The target is a CENP-V/GFA domain-containing protein from Pseudomonadota.

Target sequence: MATTFSGGCLCGRVRYTCTAEPMMAGHCHCEDCRRSSGTGHSSHLAVSADHVSMTGTTKAYVRPSASGNPVTRAFCPECGAPVFSTNPTLPGLLFLRASSLDDLEVFKPQMHVWTMRAPTWDAPSGVLPAYDKMPPGM

Starting nanobody, numbered sequentially along the chain: EVQLVESGGGLVQPGGSLRLSCAASGYTSSLFATGWYRQAPGKGREFVAAIFSNGYSYYADSVKGRFTISRDNSKNTVYLQMNSLRAEDTAVYYCAAMESFDEGFQYWGQGTQVTVSS

Backbone model:
């Protein structure tokens, strides 16, 4: 299988190639995504880890989601750039950060989630389906 | 409140088939994903399959080619068609749902027993 796309961190120490098309792509406006991206949302591509080859070393930060699932967010320890996240309830999937893509048009977002938390300066596009999220613990 | 109700479990011979259903109700937004987990006696909960809101499906390696997940949006129901069943597929099967792809599965049904035995 030929490489479909590639990406990496800001400094180039962490690089990846993927040989499959993304399964799903979208924006998330939840607080953890906002704080871990450095803007009002984060943008993700779901891929099977079996199709991803990665060089360099990431550092991980693990934080339980609102539902208690330990979400791992991986970033380059040299430059700080986020690269991917994982969730143990979806084993074998990587959620690559769209900001890490070499070819930005590989990211074709299909939805916004957690739009109830979007700030006015980072409002979801009216072109995509938008999904509110019930407050955690409801 | 999201509520998930599983049905379709039962006793089946090795090589047989079952179809599980998961009916969802009580939510105010579309779910990002609905899926199935299973738990055999004395073991941890194991991912089986999930279907994303765009229709894309994802399977554990142990069930690829034998199980198919699907969705009927008109009935707000997700199905798991299980073919070529084996003794190791014996477990309580749980439906689960996710509102955000970074949150993981947060809503769970009560489970339905599947027993594969001759």

Every structure and binding outcome here is a computational prediction, not a measurement.

The first round makes p.Ser29Phe and p.Phe105Ser in the binder. Ser29, in CDR1, has no lasting target contact, while Phe105, in CDR3, lies against target Thr89 and Leu90 and hydrogen-bonds through its backbone to Asn69 and Thr89. With both in place, predicted binding is stronger than at the start, and this becomes the baseline. Phe29 finds no steady partner and Ser105 only grazes target Ser67 and Asn69, but CDR1 gains contacts with target Val113, Pro129 and Tyr131, so the benefit may be indirect.

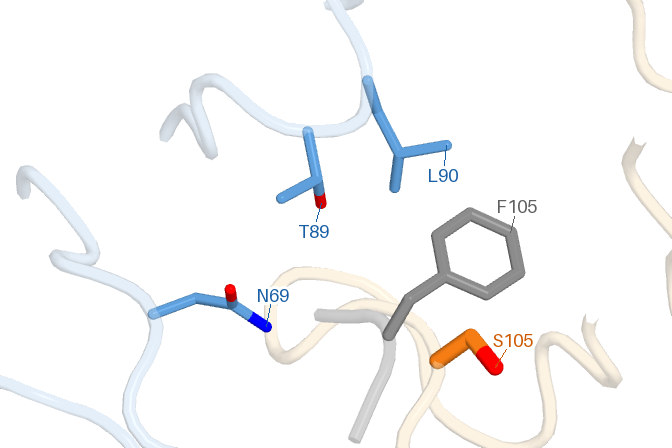
The site of p.Phe105Ser, with the old side chain gray, the new one orange, and target Asn69, Thr89 and Leu90 blue. Throughout, dashed lines are the polar contacts of just the one model drawn; the text goes by what most predictions agree on, which may be fewer bonds.

Next come p.Tyr58His and p.Phe101Tyr. Tyr58, in CDR2, hydrogen-bonds to the backbone of target Pro91; Phe101, in CDR3, sits in a pocket including target Met24, His44 and Phe95. The computed verdict is essentially unchanged binding, so the baseline stays. His58 keeps the hydrogen bond, and Tyr101 fills much of the same pocket while bonding to the backbone of target Ala25. Both look like conservative replacements.

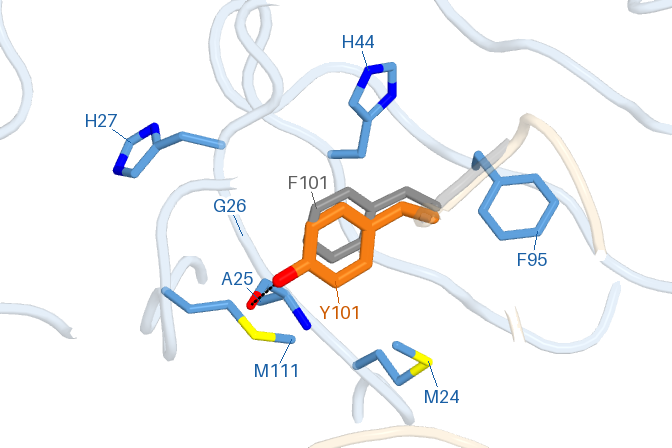
The p.Phe101Tyr mutation among target Met24, Ala25, His44 and Phe95.

In CDR3, p.Glu103Trp and p.Gly104Tyr replace a glutamate that touches target Ser65, its backbone bonded to Ser67 and Asn87, and a glycine that only brushes the surface. Next to the baseline, this variant is predicted to bind worse. Trp103 retains just the Asn87 bond, and Tyr104 takes over Ser65. Adjacent bulky rings may suit these small polar target residues poorly.

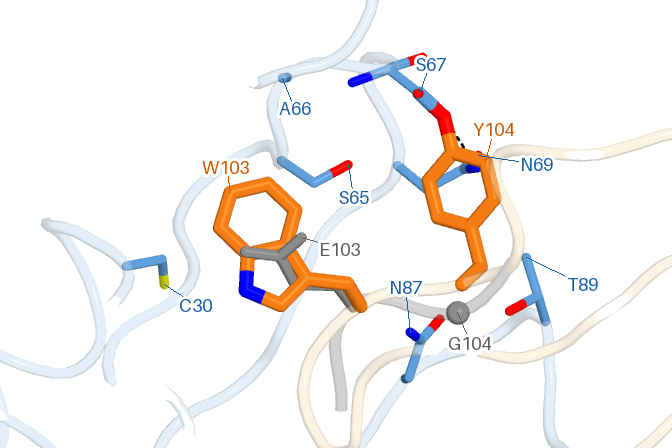
The p.Glu103Trp and p.Gly104Tyr mutations near target Ser65, Ser67 and Asn87.

Another round pairs p.Glu103Trp with p.Phe101Asn, changing both the glutamate beside target Ser65 and the ring in the pocket. Following these mutations, modelled binding is reduced. Asn101 touches only target Cys28, and Trp103 hardly reaches target Asn87. An underfilled pocket is a plausible cause, though the tryptophan may share the blame.

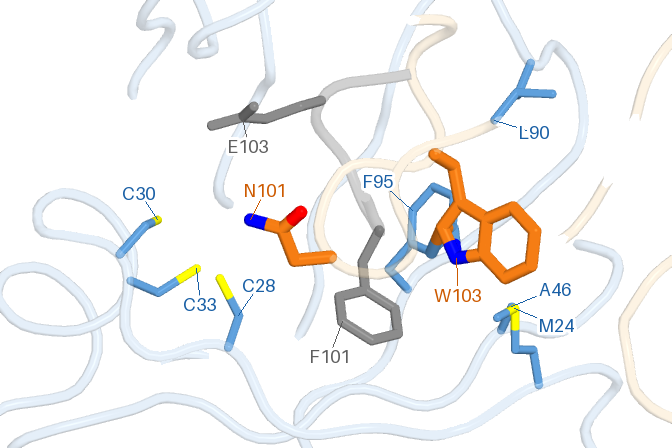
The p.Phe101Asn and p.Glu103Trp sites by target Met24, Cys28 and Phe95, with the old binder overlaid on the new pose.

Then p.Phe32Pro accompanies p.Phe101His at the pocket. Phe32, in CDR1, rests on target Met111, Val113, Tyr131 and Met134. With this pair included, the binder is expected to track the baseline closely, and neither is kept. Pro32 still meets target Met111 and Val113, and His101 meets Met24, His44 and Phe95, so the smaller rings apparently preserve enough packing.

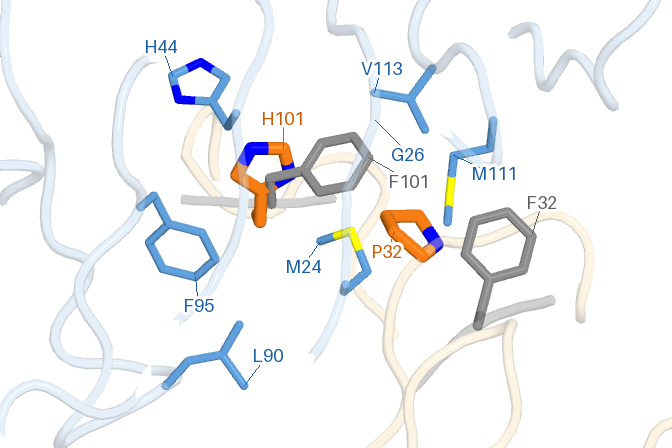
The p.Phe32Pro and p.Phe101His mutations with target His44, Phe95, Met111 and Val113.

The next round tries p.Ser53Phe and p.Asp102Gly. Ser53, in CDR2, hydrogen-bonds to target Gln110; Asp102, in CDR3, lies against target Val71 and Phe95 and bonds to Ser85 and Asn87. With these in place, predicted binding is stronger, and both join the baseline. The binder shifts, Phe53 settles against target Met24, Gln110 and Met111, and Gly102 keeps only the backbone bond to Asn87. Methionines pack well around aromatic rings, and removing a charge from beside hydrophobic residues may also help; the two effects cannot be separated.

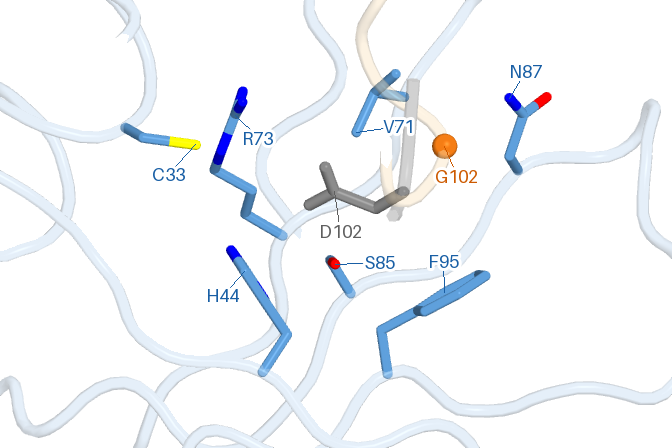
The p.Asp102Gly site with target Val71, Ser85, Asn87 and Phe95.

Now come p.Tyr58Met and p.Ser100Ile. Tyr58 contacts target Leu90 and Leu93 besides bonding to Pro91, while Ser100, in CDR3, skims target Cys28, Val113 and Trp114. The predicted verdict is greatly reduced binding. Met58 keeps only Leu93, Ile100 meets target Met24 and Phe95, and in the altered pose binder Glu103 loses a salt bridge to target Arg73. Methionine lacks tyrosine's hydrogen-bond donor, which may account for part of the loss.

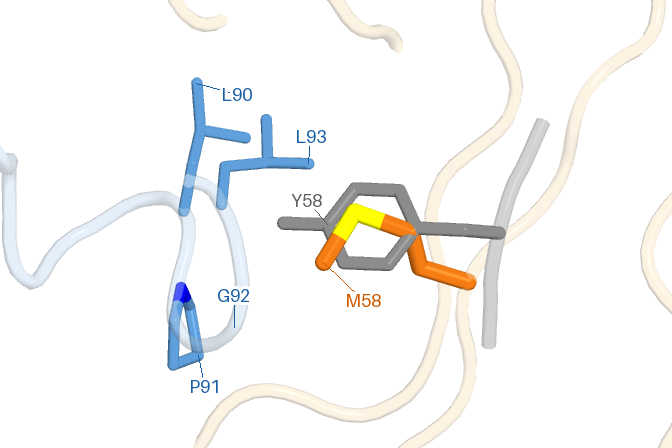
The p.Tyr58Met mutation beside target Leu90, Pro91 and Leu93.

With p.Phe101Pro and p.Glu103Tyr, CDR3 exchanges its pocket phenylalanine and the glutamate that touches target Val71 and pairs with Arg73. Next to the baseline, which stays, the variant is predicted to bind about equally well. The binder moves, placing Pro101 against target Cys28, His44 and Phe95, and Tyr103 against Cys30, Asp32 and Trp114. The new packing may offset the missing salt bridge.

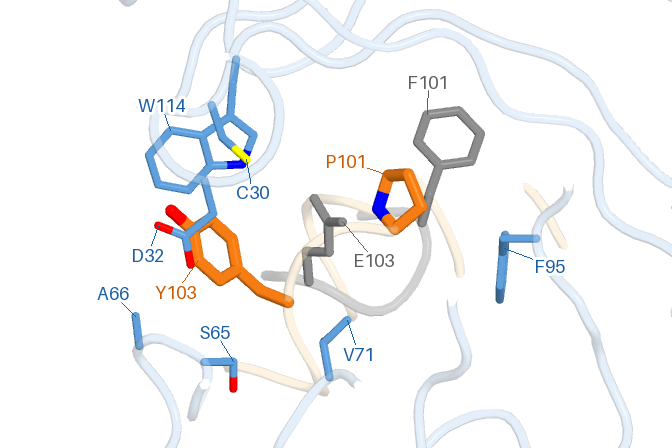
The p.Phe101Pro and p.Glu103Tyr mutations with target Cys30, Asp32, Phe95 and Trp114.

In CDR2, p.Phe53Met and p.Tyr56Asp replace the ring on target Met24, Gln110 and Met111 and the ring on target Met23. Following this pair, computed binding falls sharply. Met53 holds only Met24, Asp56 scarcely meets Met23, and the repositioned binder loses the bond from its Asn54 to the Met23 backbone. This methionine-rich patch probably prefers broad aromatic faces to a flexible chain and a carboxylate.

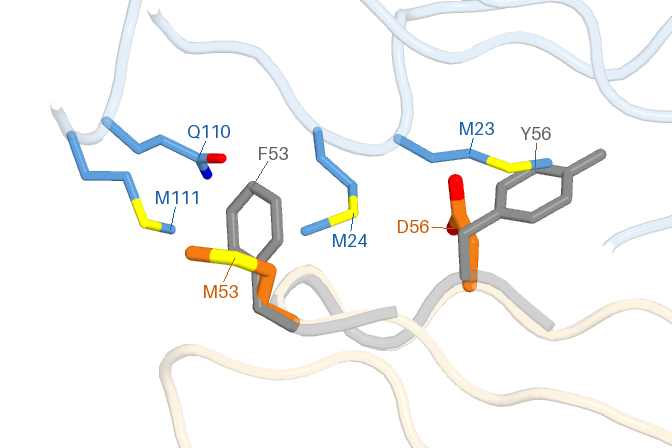
The p.Phe53Met and p.Tyr56Asp sites by target Met23, Met24, Gln110 and Met111, with the old binder overlaid on the new pose.

Next, p.Ala50Met and p.Ser100Val enlarge lightly engaged residues: Ala50, in CDR2, near target Leu90, and Ser100 near target Cys28, Val113 and Trp114. Carrying both, the binder is expected to underperform the baseline. Met50 reaches Leu90 and Val100 reaches target Met24 and Phe95, but the pose changes, parting binder Tyr37 from target Thr89 and binder Tyr58 from Leu90. The added bulk seems to displace existing contacts.

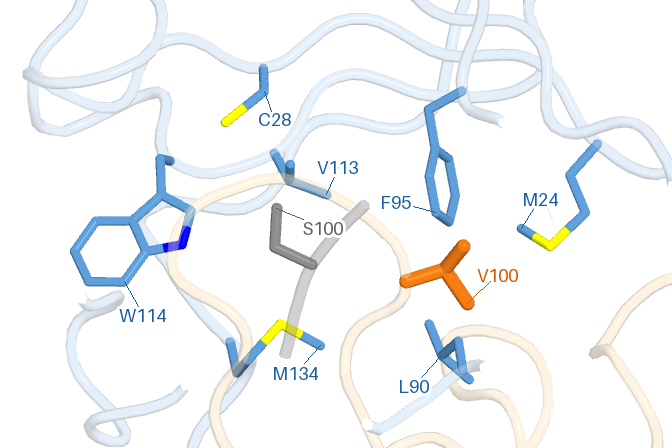
The p.Ser100Val mutation among target Met24, Cys28, Phe95 and Trp114.

The same serine changes in p.Ser100Gln, alongside p.Ser105Leu at a position just within reach of target Ala66. With both in place, predicted binding is about the same, and the baseline stands. Gln100 contacts target Met24 and Leu105 leans on Ala66. Small losses, such as binder Phe32 leaving Met24, may cancel those gains.

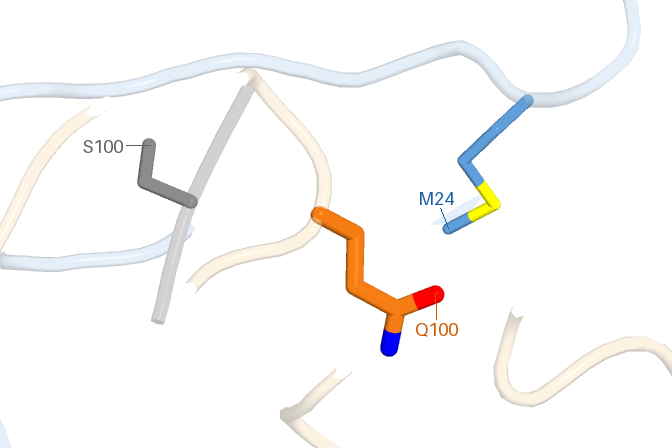
The p.Ser100Gln site by target Met24, with the old binder overlaid on the new pose.

The following round makes p.Leu31Phe and p.Gly104Ala. Leu31, in CDR1, lies on target Tyr131 and Pro135, and Gly104 grazes target Ser65. The computed verdict is improved binding, and both are carried forward. Neither new residue touches the target consistently, so their own contacts do not explain it. The pose does shift: binder Ser30 gains target Tyr131, Ser100 gains target Cys30, and Glu103 trades its salt bridge for a hydrogen bond to target Ser65. The mutations may act through loop shape.

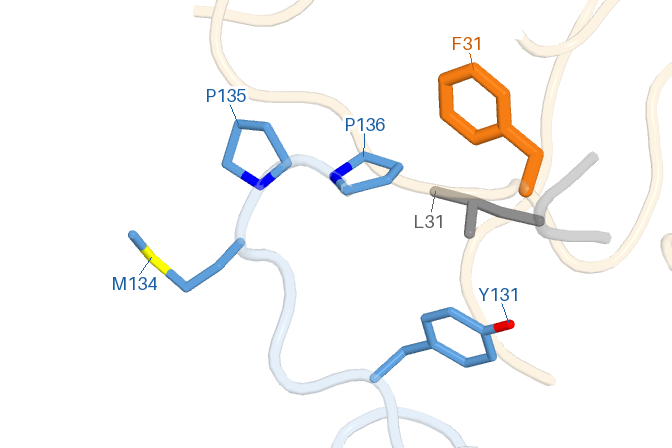
The p.Leu31Phe mutation near target Tyr131, Met134 and Pro135.

Back in CDR2 come p.Phe52Leu and p.Tyr56His. Phe52 spans target Met23, Met24 and Leu93, and Tyr56 covers Met23. Next to the new baseline, this variant binds worse in the prediction. Leu52 reaches only Met24, though His56 stays on Met23. Thinner coverage of this hydrophobic patch is the likely cost.

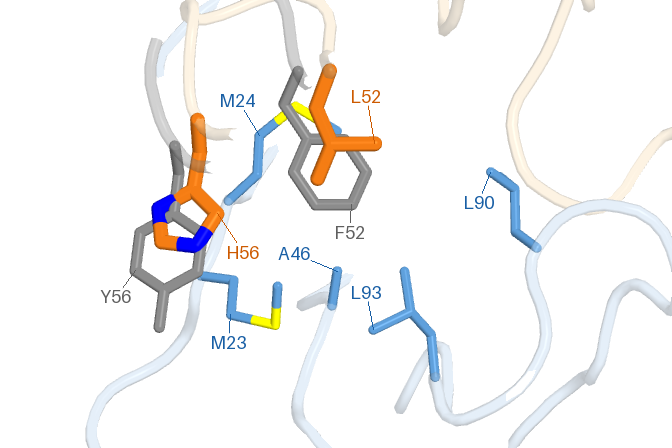
The p.Phe52Leu and p.Tyr56His mutations with target Met23, Met24 and Leu93.

Then come p.Phe32Leu and p.Asn54Tyr. Phe32 now sits against target Met24, Leu90 and Phe95, and Asn54 hydrogen-bonds to target Gln110 and the Met23 backbone. Following these mutations, predicted binding is reduced. Leu32 contacts target Val113 instead, while Tyr54 bonds to the Gln110 backbone and touches target Met111, which binder Phe53 gives up. Since proline at position 32 is tolerated in an earlier pose, the lost Met23 bond may matter, but neither mutation is tested alone.

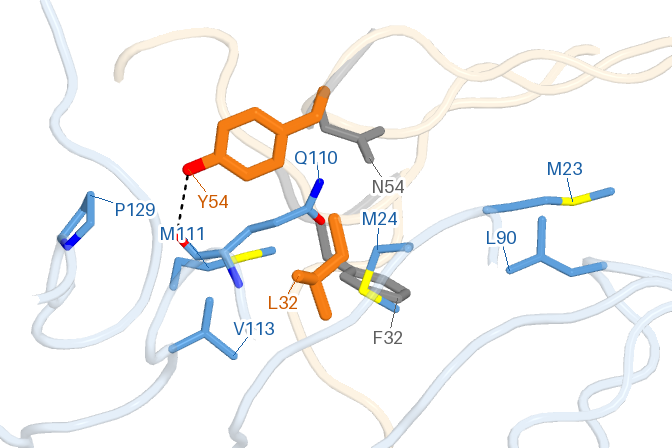
The p.Phe32Leu and p.Asn54Tyr mutations with target Met23, Gln110, Met111 and Val113.

Another round combines p.Phe53Tyr, at the ring on target Met24, Gln110 and Met111, with p.Ser105Met, at a serine now against target Trp114. With these included, the binder is expected to fall short of the baseline. Tyr53 moves to target Met111 and Pro135, Met105 engages target Thr89, and the shifted CDR1 loses contacts at target Tyr131, Met134 and Pro135. Either the added hydroxyl or the longer chain could drive that rearrangement.

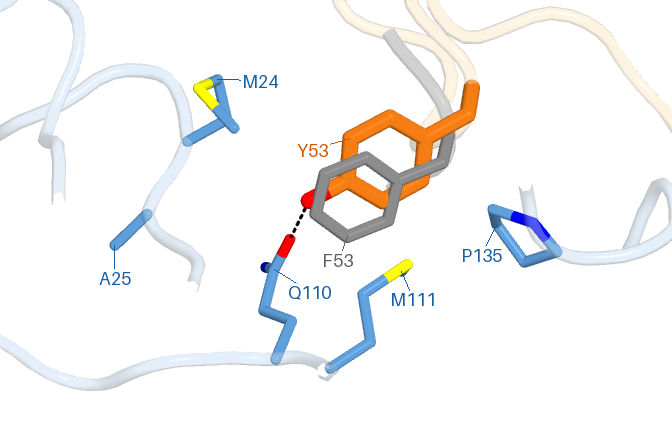
The p.Phe53Tyr mutation among target Met24, Gln110, Met111 and Pro135.

In CDR3, p.Met98Val and p.Ser105Leu alter the methionine lying across target Thr89 and Leu90 and the serine on target Trp114. The modelled verdict is reduced binding. Val98 keeps Thr89 but misses Leu90, while Leu105 remains on Trp114. Leu105 appears earlier in a neutral pair, which tentatively points to valine's shorter reach.

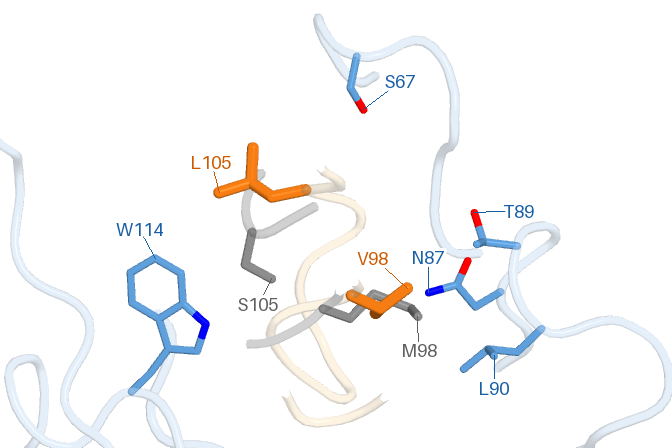
The p.Met98Val and p.Ser105Leu mutations with target Thr89, Leu90 and Trp114.

Next are p.Tyr58Ile and p.Ser100Val. Tyr58 still engages target Leu90, Pro91 and Leu93, and Ser100 fits against target Cys30 and Trp114. Next to the baseline, the variant is predicted to bind far worse. The pose changes, Ile58 merely brushes Leu90, and Val100 has no stable partner. Loss of the Pro91 hydrogen bond again coincides with a beta-branched residue at binder position 100, and either could be responsible.

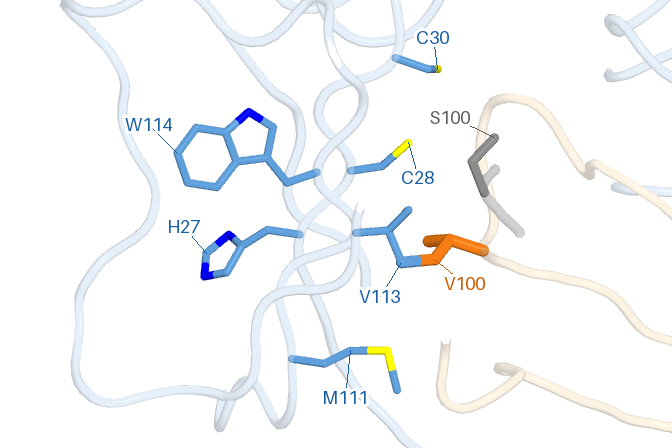
The p.Ser100Val mutation near target Cys28, Cys30 and Trp114.

The pair p.Ser30Leu and p.Phe101Arg replaces the CDR1 serine on target Tyr131 and the ring among target Met24, Cys28, His44 and Phe95. Following these mutations, computed binding is reduced. Leu30 makes a backbone hydrogen bond with target Pro135, and Arg101 bonds to target Ser42, His44 and Asn87, but binder Tyr27 leaves target Met134 and Pro135. The new bonds may not repay that lost packing and the cost of putting a charge in a largely nonpolar pocket.

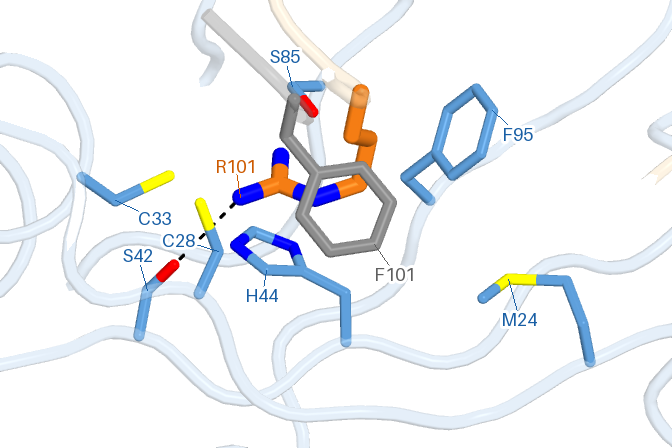
The p.Phe101Arg mutation among target Met24, Ser42, His44 and Phe95.

The best design overall carries p.Ser29Phe, p.Leu31Phe, p.Ser53Phe, p.Asp102Gly, p.Gly104Ala and p.Phe105Ser. It is predicted to bind far better than the starting nanobody, with moderate confidence in the modelled interface.

Final sequence: EVQLVESGGGLVQPGGSLRLSCAASGYTFSFFATGWYRQAPGKGREFVAAIFFNGYSYYADSVKGRFTISRDNSKNTVYLQMNSLRAEDTAVYYCAAMESFGEASQYWGQGTQVTVSS

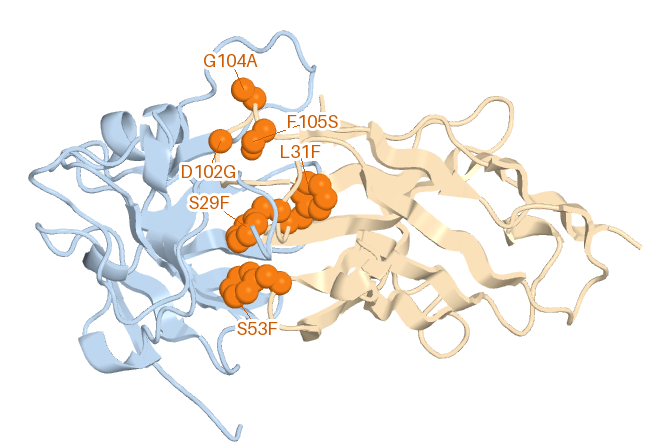
The whole final complex, with the target pale blue, the binder pale orange, and side chains that differ from the start as orange spheres.

The predictions favor a binder that covers the target's hydrophobic surface with CDR2 aromatics: Phe52, Phe53 and Tyr56 over the patch formed by target Met23, Met24 and Met111. They also favor hydrogen bonds to the target backbone, from binder Asn54 to Met23 and from tyrosine or histidine at position 58 to Pro91. In CDR3, position 98 appears to need methionine's reach to target Leu90. Position 101 suits a ring beside target His44, with phenylalanine, tyrosine, histidine and proline all tolerated. The preferred loop has small residues at 100, 102, 104 and 105, while binder Tyr27, Phe29 and Ser30 cover the target stretch from Tyr131 to Pro135.

The predictions disfavor trimming the CDR2 rings at 52, 53 and 56, aliphatic residues at 58, beta-branching at 100, asparagine or arginine at 101, and tryptophan at 103. Because the mutations all come in pairs, each of these preferences is an inference. Added contact alone is a poor guide here, since a larger side chain often finds a new partner while the binder loses others elsewhere.